Client: The target is a DUF4440 domain-containing protein from Segetibacter: MRDKILIMLLMVSSISVNAQTFSVEERKVNEVIIKMFDGIAELDFSKISKNATKDMIVLESGAIWNLDSLTARLAPLKKTDFKRTNKLDFIKTEVKANTAWVYYNNTAEMLINGKPRNANWLESAVLVKEGNDWKIKLLHSTTVKPNK

The starting antibody Fv, numbered sequentially along each chain, is: VH: DVQLQESGPSLVKPSQTLSLTCSVTGDSVTSDAWSWIRKFPGNRLEYMGYVTALGNAYYNPSLKSRISITRDTSKNQYYLDLNSVTTEDTATYYCANGSGVYWGQGTLVTVSA VL: DIVLTQSPATLSVTPGNSVSLSCRASQSIYTLLHWYQQKSHESPRLLIKFASTLESGIPSRFSGSGSGTDFTLSINSVETEDFGMYFCQQTYVQIDTFGGGTKLEIK

Modelled complex:
């Protein structure tokens, strides 16, 4: 069982998201975050990599991961009965030129072979614009325990 | 020390159903995914499909209309049924766990009139 | 379908020499590529998982490298027990595929 992988797993969010509080460009940035976690939930490594820079780094629980290690940690879930639901709650997105940074709450309920798991994270991300596409360059997750 | 062993007929006639059993010891069939793989004459391997810890099955699209993988948790076994076989289904059939660490010894099935 | 192309089809080597076996994927599979050995009358044996991680109990003369589409299995100082078939396998999509194999034989 990969508890650390599960902590990072997020759902297809219905993040039609506070469009009233985000500009057009900020919504594009938020959508990249949504699509990244959609890829994680679907175990669709093409979708994960499409929304990331080639050198994307993930910081989680004192470890540094890259796309290769992330996909290798998620791959065993492909042959499980994996389902998830979660919600992304974007707190703030800022864009300056070709750089963006964002932080958000992330809440997940997961089933792995019928066994429920719940997770809460406070996360931040840095994105860069490659051509016309925003890509995640850095993702940092901190775990929020139910009892705080 | 997980062990897998295939059992079933060594000869099946064309148009019949090939039915094989994999007996699992040292682990529960509900604790892992379990696969069927076959090796044709000429050393080509084909992944046929698998059944998950909850009993959901997933199949190679090339076999989807003909294949069924099921299990019996009380006997700690899982099964392959391949319908409407032809001589091109002649192969050595292996059961294996999802990670490919544990394999059965393999069983040769010949499809011949 | 993800096609794995192994080359060469046959590789002849004198024991003690080193060899490299190639596996090329038709699209990027990151590091989700695994290597198996199969000797005559035996079941496949997992050697390398996730492109470069040696499976427990496998001799250190075996190593794997690569990411994306190009992968290599290396055997340093081939021993007589190493002769047989070698297969690569991808686990990137839900249904695995195998390469066509490389036969390693005595020169």
């Amino acid at each position: 069982m990969r508890d650390k992988i599960l902590i990072m797993l997020l759902m297809v969010s219905s993040i039609s998201v506070n469009a009233q509080t985000f500009s057009v460009e900020e919504r594009k940035v938020n959508e990249v975050i949504i699509k990244m976690f959609d890829g994680i939930a679907e175990l669709d490594f093409s979708k994960i990599s499409k929304n990331a820079t080639k050198d994307m780094i993930v910081l989680e629980s004192g470890a540094i991961w890259n796309l290769d290690s992330l996909t290798a940690r998620l791959a065993p879930l492909k042959k499980t009965d994996f389902k998830r639901t979660n919600k992304l709650d974007f707190i703030k997105t800022e864009v300056k030129a070709n750089t963006a940074w964002v932080y958000y709450n992330n809440t997940a309920e997961m089933l792995i072979n019928g066994k429920p798991r719940n997770a809460n994270w406070l996360e931040s991300a840095v994105l860069v614009k490659e051509g016309n596409d925003w890509k995640i360059k850095l993702l940092h997750s901190t775990t929020v325990k139910p009892n705080k | 020390d997980v062990q897998l062993q295939e059992s079933g007929p060594s000869l099946v006639k064309p148009s019949q159903t090939l039915s094989l059993t994999c007996s699992v010891t040292g682990d529960s069939v509900t604790s892992d995914a379990w696969s069927w793989i076959r090796k044709f004459p000429g050393n080509r391997l084909e992944y046929m499909g698998y059944v998950t810890a909850l009993g959901n099955a997933y199949y190679n699209p090339s076999l989807k209309s003909r294949i069924s993988i099921t299990r019996d948790t009380s006997k700690n076994q899982y099964y392959l049924d391949l319908n409407s076989v032809t001589t091109e289904d002649t192969a050595t059939y292996y059961c294996a766990n999802g990670s490919g660490v544990y394999w059965g010894q393999g069983t040769l099935v010949t499809v011949s009139a | 379908d993800i096609v794995l192309t192994q080359s060469p089809a046959t590789l002849s080597v004198t024991p003690g020499n080193s060899v490299s076996l190639s596996c090329r994927a038709s699209q990027s599979i990151y590091t989700l590529l695994h290597w198996y050995q199969q000797k005559s009358h035996e079941s496949p044996r997992l050697l390398i998982k996730f492109a470069s991680t040696l499976e427990s109990g496998i001799p250190s003369r075996f190593s794997g490298s690569g990411s994306g589409t190009d992968f290599t299995l290396s055997i340093n100082s081939v021993e007589t027990e190493d002769f047989g078939m070698y297969f690569c396998q991808q686990t990137y999509v839900q249904i695995d595929t195998f390469g066509g194999g490389t036969k390693l034989e005595i020169k």

Consultant: All structures and outcomes here come from computation, not experiment.

Client: The first step combines VH L54A, VL L32Y and VL Y92S. VH Leu54 contacts target Asp81 and Asn113; VL Leu32, target Phe45 and Ala75; VL Tyr92, target Phe45, Ser46 and Lys78. What would you anticipate?

Consultant: A large predicted decline, with no reliable pose. Shrinking two side chains may sacrifice packing, while tyrosine may crowd the target.

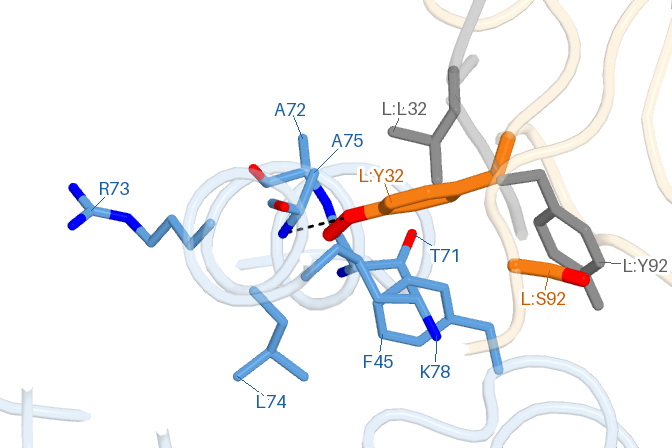
VL L32Y and Y92S near Phe45, Ala75 and Lys78, with old side chains gray, new ones orange and target residues blue. The close-ups each come from a single predicted structure, whose polar contacts are dashed; only those that persist from model to model count as bonds in the text.

Client: VH Gly98 and VL Gln94 graze target Lys79, and VL Thr31 rests against target Asp68. Do VH G98Y, VL T31R and VL Q94S leave binding intact?

Consultant: No, predicted binding falls sharply. Arginine might complement the aspartate, but no dependable pose emerges.

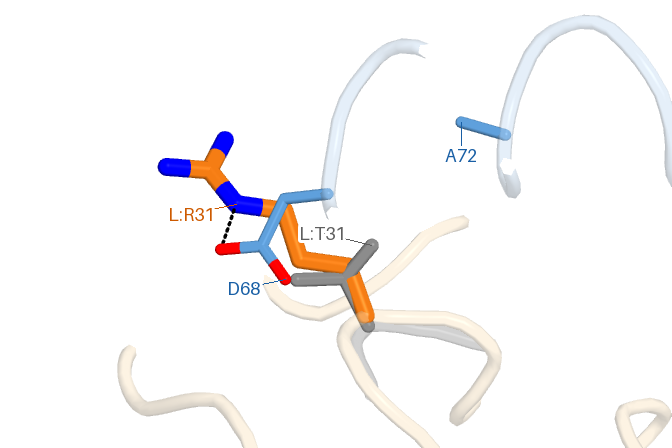
VL T31R near Asp68 and Ala72.

Client: Evaluate VH N56D, VL Y30I and VL T91I. VH Asn56 hydrogen-bonds to target Asp81, VL Tyr30 bonds to and packs against target Ser49, and VL Thr91 brushes target Lys78.

Consultant: They probably underperform the current lead badly, leaving placement uncertain. The new aspartate could repel target Asp81.

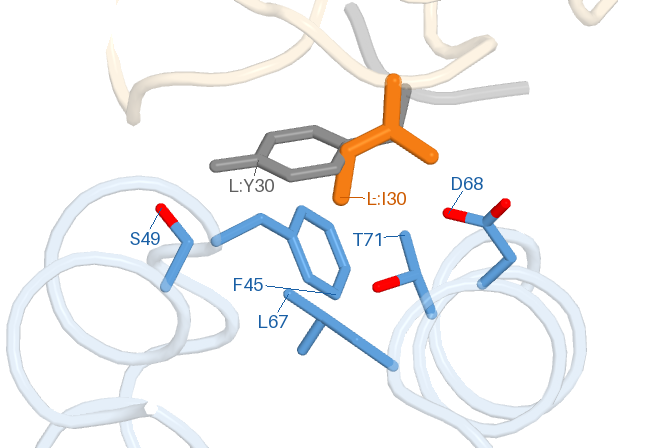
VL Y30I near Phe45, Ser49 and Thr71.

Client: VH Tyr50 hydrogen-bonds to the target's Lys78 backbone and packs against its Lys79. What would VH Y50E do?

Consultant: Predicted binding drops steeply, without a credible pose. An acid sounds suitable beside lysines, but the ring and its hydroxyl apparently matter more.

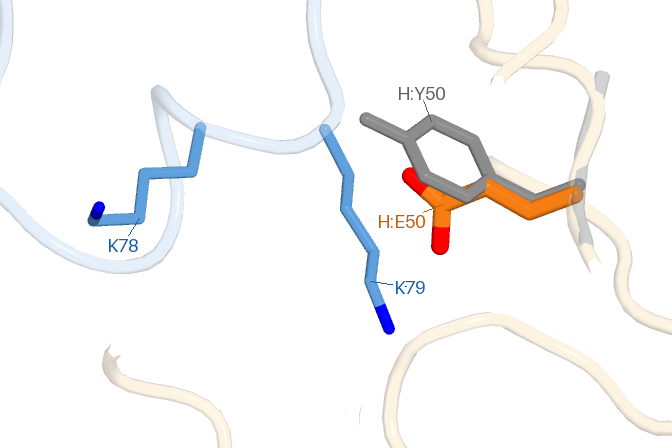
VH Y50E overlaid on the earlier pose, near Lys78 and Lys79.

Client: VH Ala33 and Gly98 skim target Lys79, while VH Leu54 lies against target Asp81 and Asn113. Does binding survive VH A33G, L54F and G98L?

Consultant: It is predicted to suffer heavily, with no settled pose. Added bulk or altered loop flexibility could be responsible.

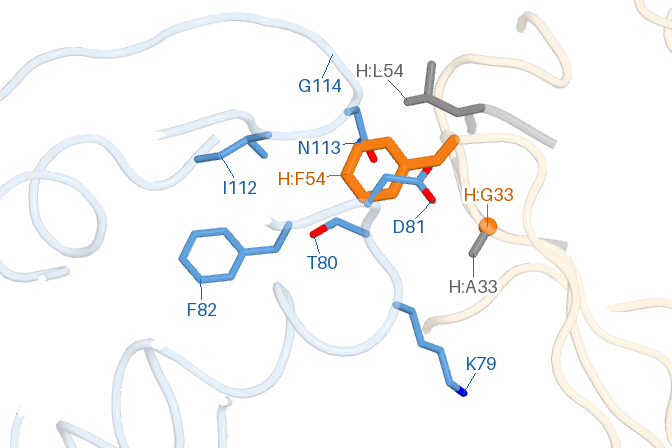
VH L54F and A33G overlaid on the earlier pose, near Lys79, Asp81 and Asn113.

Client: Evaluate VH A53L, VH N56F and VL T31K. The old residues meet target Asn113, Asp81 and Asp68, respectively.

Consultant: They probably fall far behind, and placement is unreliable. Phenylalanine cannot reproduce asparagine's hydrogen bond, though the edits' effects are inseparable.

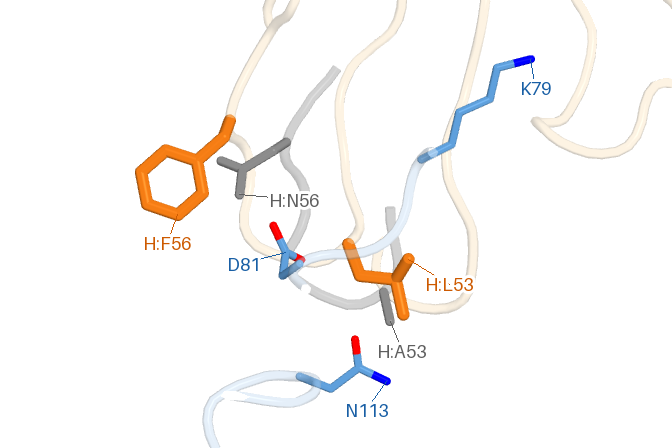
VH A53L and N56F near Asp81 and Asn113.

Client: VL Tyr30 packs against target Ser49 and hydrogen-bonds to it. What would you expect from VL Y30F?

Consultant: A large predicted improvement, making this the current lead. The hydrogen bond goes, but the ring now packs against target Phe45, Ser49 and Thr71, and VL Leu32 gains target Ala72. Dropping the hydroxyl probably lets the ring settle against this partly nonpolar helical surface.

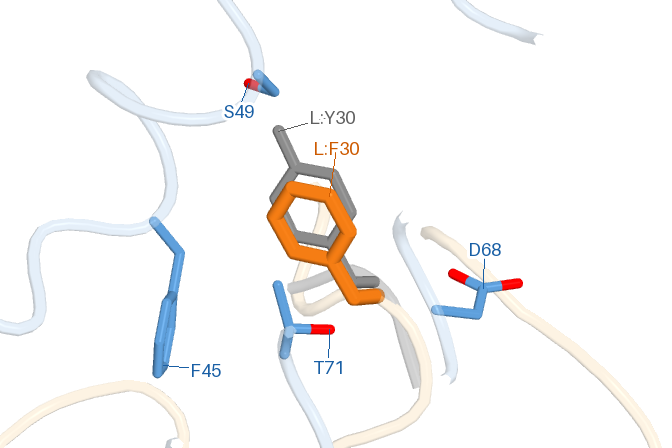
VL Y30F near Phe45, Ser49 and Thr71.

Client: Now with VL Phe30, do VH G98Y, VL T91Y and VL D96Y preserve binding? VH Gly98 and VL Thr91 lightly touch target Lys79, which forms a salt bridge with VL Asp96.

Consultant: No, predicted binding is much weaker, and the pose changes. VH Tyr98 meets target Ala72, VL Tyr91 meets target Arg73, and VL Tyr96 finds no stable partner. Extra bulk and the lost charge pair plausibly displace the antibody.

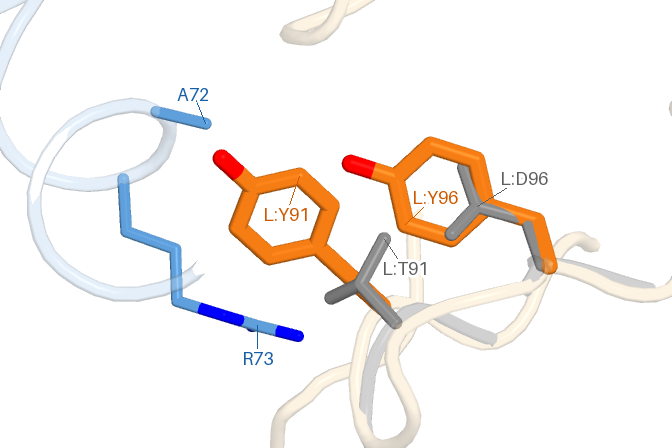
VL T91Y and D96Y near Ala72 and Arg73, with the old binder overlaid on the new pose.

Client: Evaluate VL F30L, replacing the ring against target Phe45, Ser49 and Thr71.

Consultant: It probably trails the current lead by far. Leucine keeps target Ser49 and Thr71 but misses Phe45, and VL Leu32 loses target Ala72 and Ala75. Hydrophobicity alone seems insufficient without the ring's reach and flat face.

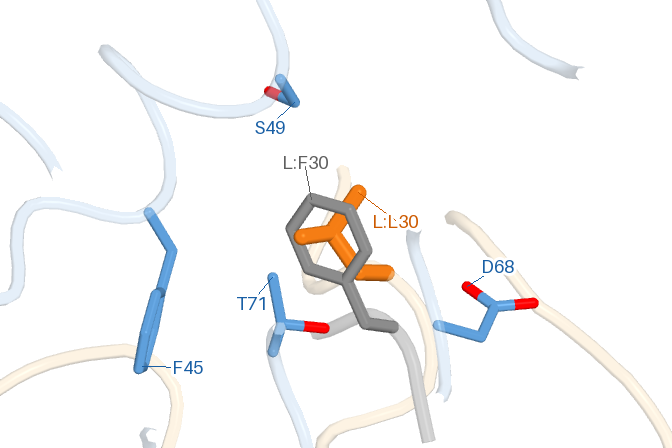
VL F30L near Phe45, Ser49 and Thr71.

Client: And what would VL F30N do, replacing that same ring?

Consultant: Another large predicted decline. Asparagine hydrogen-bonds to target Thr71 but leaves target Phe45 and Ser49. New hydrogen bonds, here and elsewhere, apparently cannot repay the lost packing.

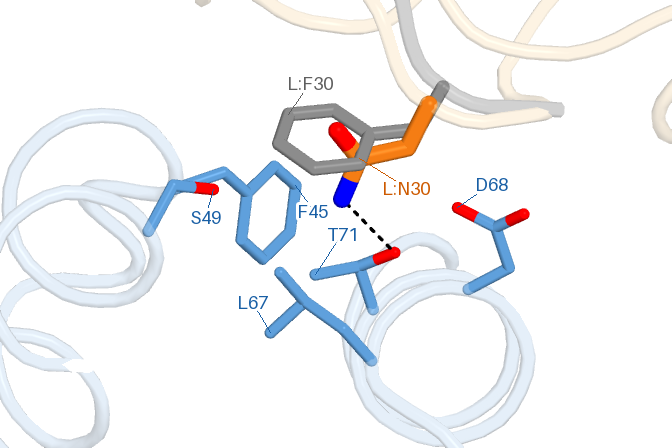
VL F30N near Phe45, Ser49 and Thr71.

Client: Does binding hold with VH Y50R, VL Y92R and VL V93F? VH Tyr50 engages target Lys78 and Lys79, VL Tyr92 lies on target Phe45, and VL Val93 grazes target Lys78.

Consultant: No, the model shows a severe loss and no trustworthy pose. Arginine replacing VH Tyr50 may clash with the lysines' charge.

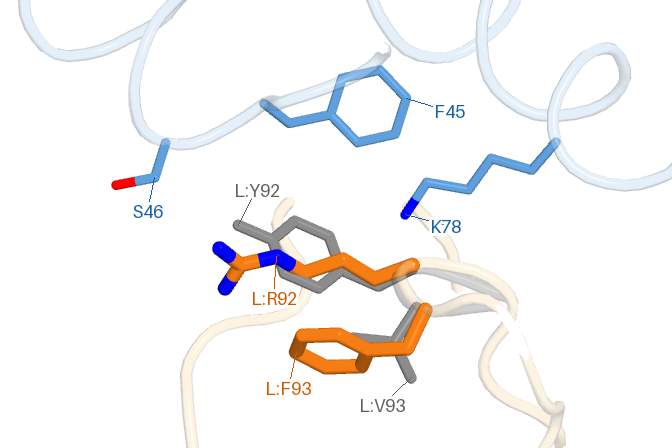
VL Y92R and V93F near Phe45, Ser46 and Lys78.

Client: Evaluate VL L32F. The leucine nestles against target Phe45, Ala72 and Ala75.

Consultant: It probably does far worse, with no convincing pose. The space seems too tight for a ring, consistent with the earlier combination containing tyrosine here.

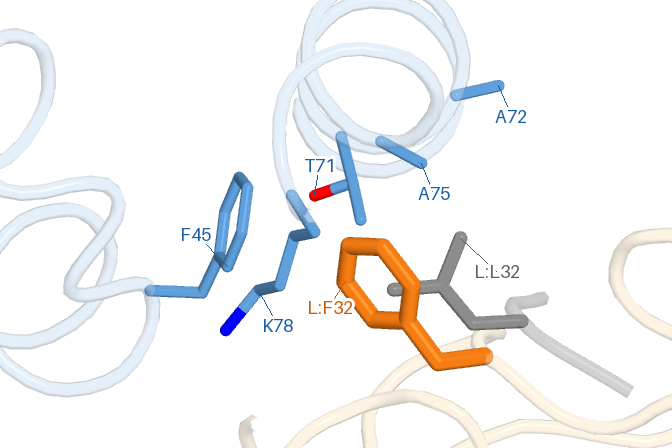
VL L32F near Phe45, Ala72 and Ala75.

Client: What about VH Y50F, VL F30L and VL D96Y? The old residues provide the bond to target Lys78, packing on target Phe45 and the bridge to target Lys79, respectively.

Consultant: Predicted binding plunges, and the pose is unresolved. VL F30L already hurts alone, and the other edits remove the groups making those polar links.

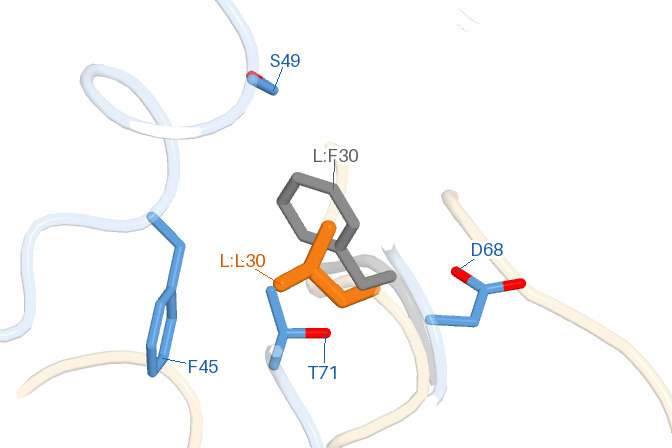
VL F30L overlaid on the earlier pose, near Phe45, Ser49 and Thr71.

Client: VH Asn56 bonds to target Asp81, while VL Phe30 and Tyr92 both touch target Phe45. Do VH N56D, VL F30A and VL Y92H leave binding intact?

Consultant: No, it is predicted to weaken greatly, with no firm placement. Lost packing and repulsion from target Asp81 are both plausible causes.

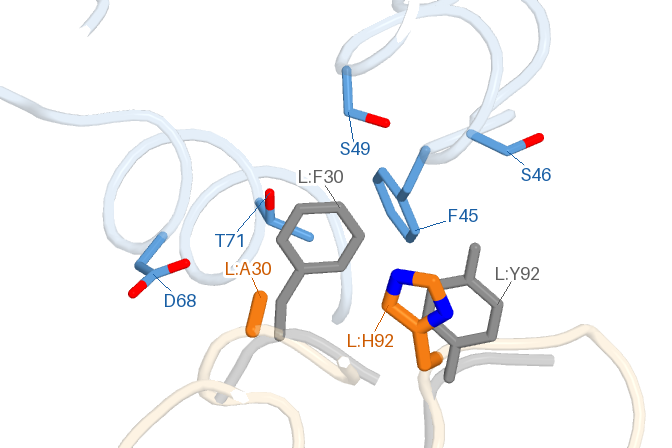
VL F30A and Y92H near Phe45, Ser46 and Ser49.

Client: Evaluate VH T52K, VH G98A and VL F30Y. VH Thr52 bonds to target Asp81, VH Gly98 skims target Lys79, and VL Phe30 covers target Phe45, Ser49 and Thr71.

Consultant: They probably match the current lead, which stays. VH Lys52 lies along target Lys79 to Asp81, bonding to the Thr80 backbone, while VH Ala98 still makes little contact. VL Tyr30 packs against and bonds to target Phe45 and Ser49. VH Tyr50 and Asn56 lose their hydrogen bonds, so gains and losses may cancel.

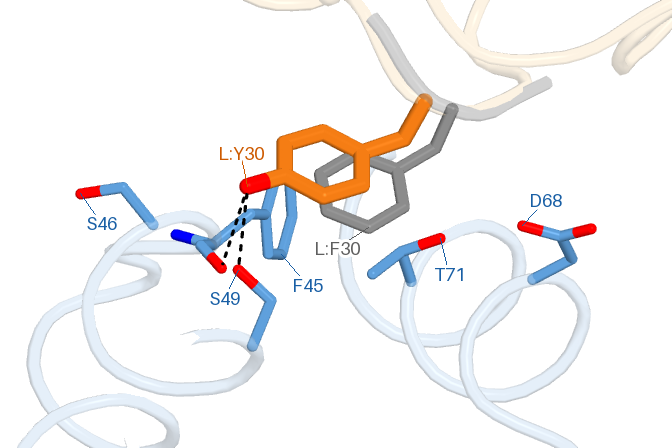
VL F30Y near Phe45, Ser49 and Thr71.

Client: What would you anticipate from VH Y50W, given the tyrosine's bond to target Lys78 and packing on target Lys79?

Consultant: A large predicted decline. Tryptophan packs against both lysines but loses the backbone hydrogen bond, suggesting that an aromatic ring alone is not enough.

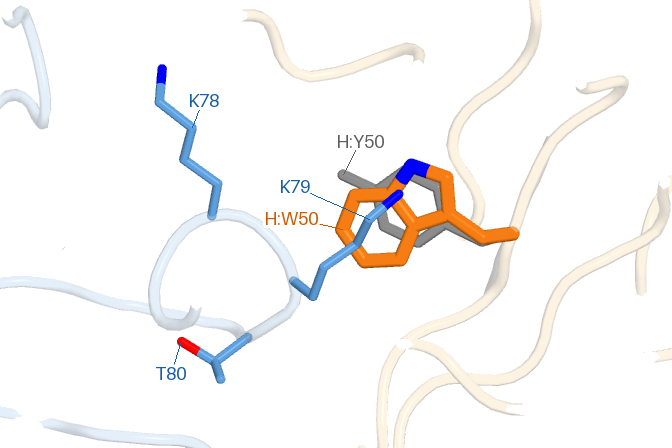
VH Y50W near Lys78, Lys79 and Thr80.

Client: Do VL T31A, Y92K and Q94K preserve binding? VL Thr31 touches target Asp68, VL Tyr92 packs on target Phe45, and VL Gln94 brushes target Lys78 and Lys79.

Consultant: Yes, and predicted binding improves, making this the current lead. VL Ala31 still touches target Asp68. VL Lys92 hydrogen-bonds to target Ser46 and, through its own backbone, target Lys78; the VL Lys94 backbone bonds to target Lys79. VL Leu32 gains target Thr71, though VH Leu54 loses its bond to target Asp81. Better seating of the VL loops may explain the gain, but no single edit can take credit.

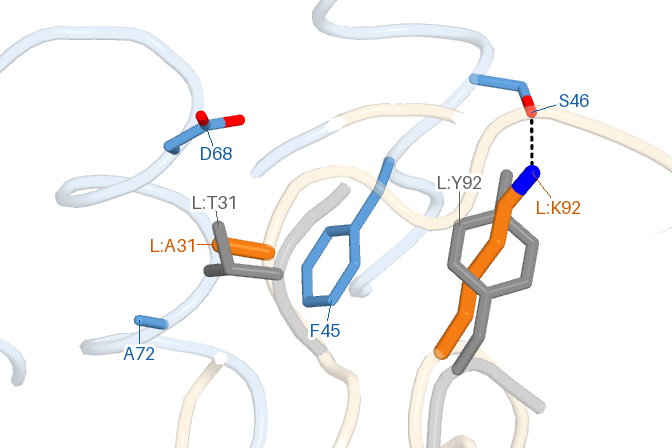
VL Y92K and T31A near Phe45, Ser46 and Asp68.

Client: Which design is best overall?

Consultant: The one carrying VL Y30F, T31A, Y92K and Q94K, predicted to bind far better than the start: VH: DVQLQESGPSLVKPSQTLSLTCSVTGDSVTSDAWSWIRKFPGNRLEYMGYVTALGNAYYNPSLKSRISITRDTSKNQYYLDLNSVTTEDTATYYCANGSGVYWGQGTLVTVSA VL: DIVLTQSPATLSVTPGNSVSLSCRASQSIFALLHWYQQKSHESPRLLIKFASTLESGIPSRFSGSGSGTDFTLSINSVETEDFGMYFCQQTKVKIDTFGGGTKLEIK

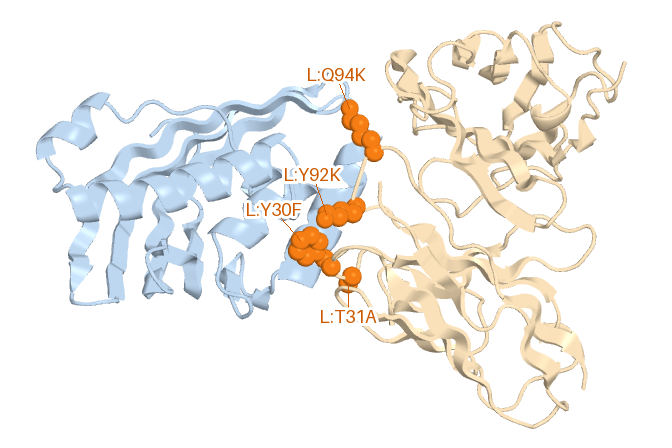
The final complex, with the target pale blue, the binder pale orange and changed side chains as orange spheres.

Client: What does this target want from a binder?

Consultant: On the helical patch around target Phe45, the predictions favor an aromatic ring at VL 30, preferably phenylalanine, and leucine at VL 32. Around target Lys78 and Lys79, they favor VH Tyr50, offering both packing and a hydrogen bond, with the acidic VL Asp96 retained. At target Asp81 and Asn113, the best design keeps the polar VH Thr52 and Asn56 and the nonpolar VH Ala53 and Leu54. VL Ala31, Lys92 and Lys94 are supported only as a set.

The predictions argue against smaller side chains at VL 30, rings at VL 32 and replacing VH Tyr50. More tentatively, since these edits come only in combinations, they disfavor an acid at VH 56, bulk at VH 98 and losing the salt bridge to target Lys79.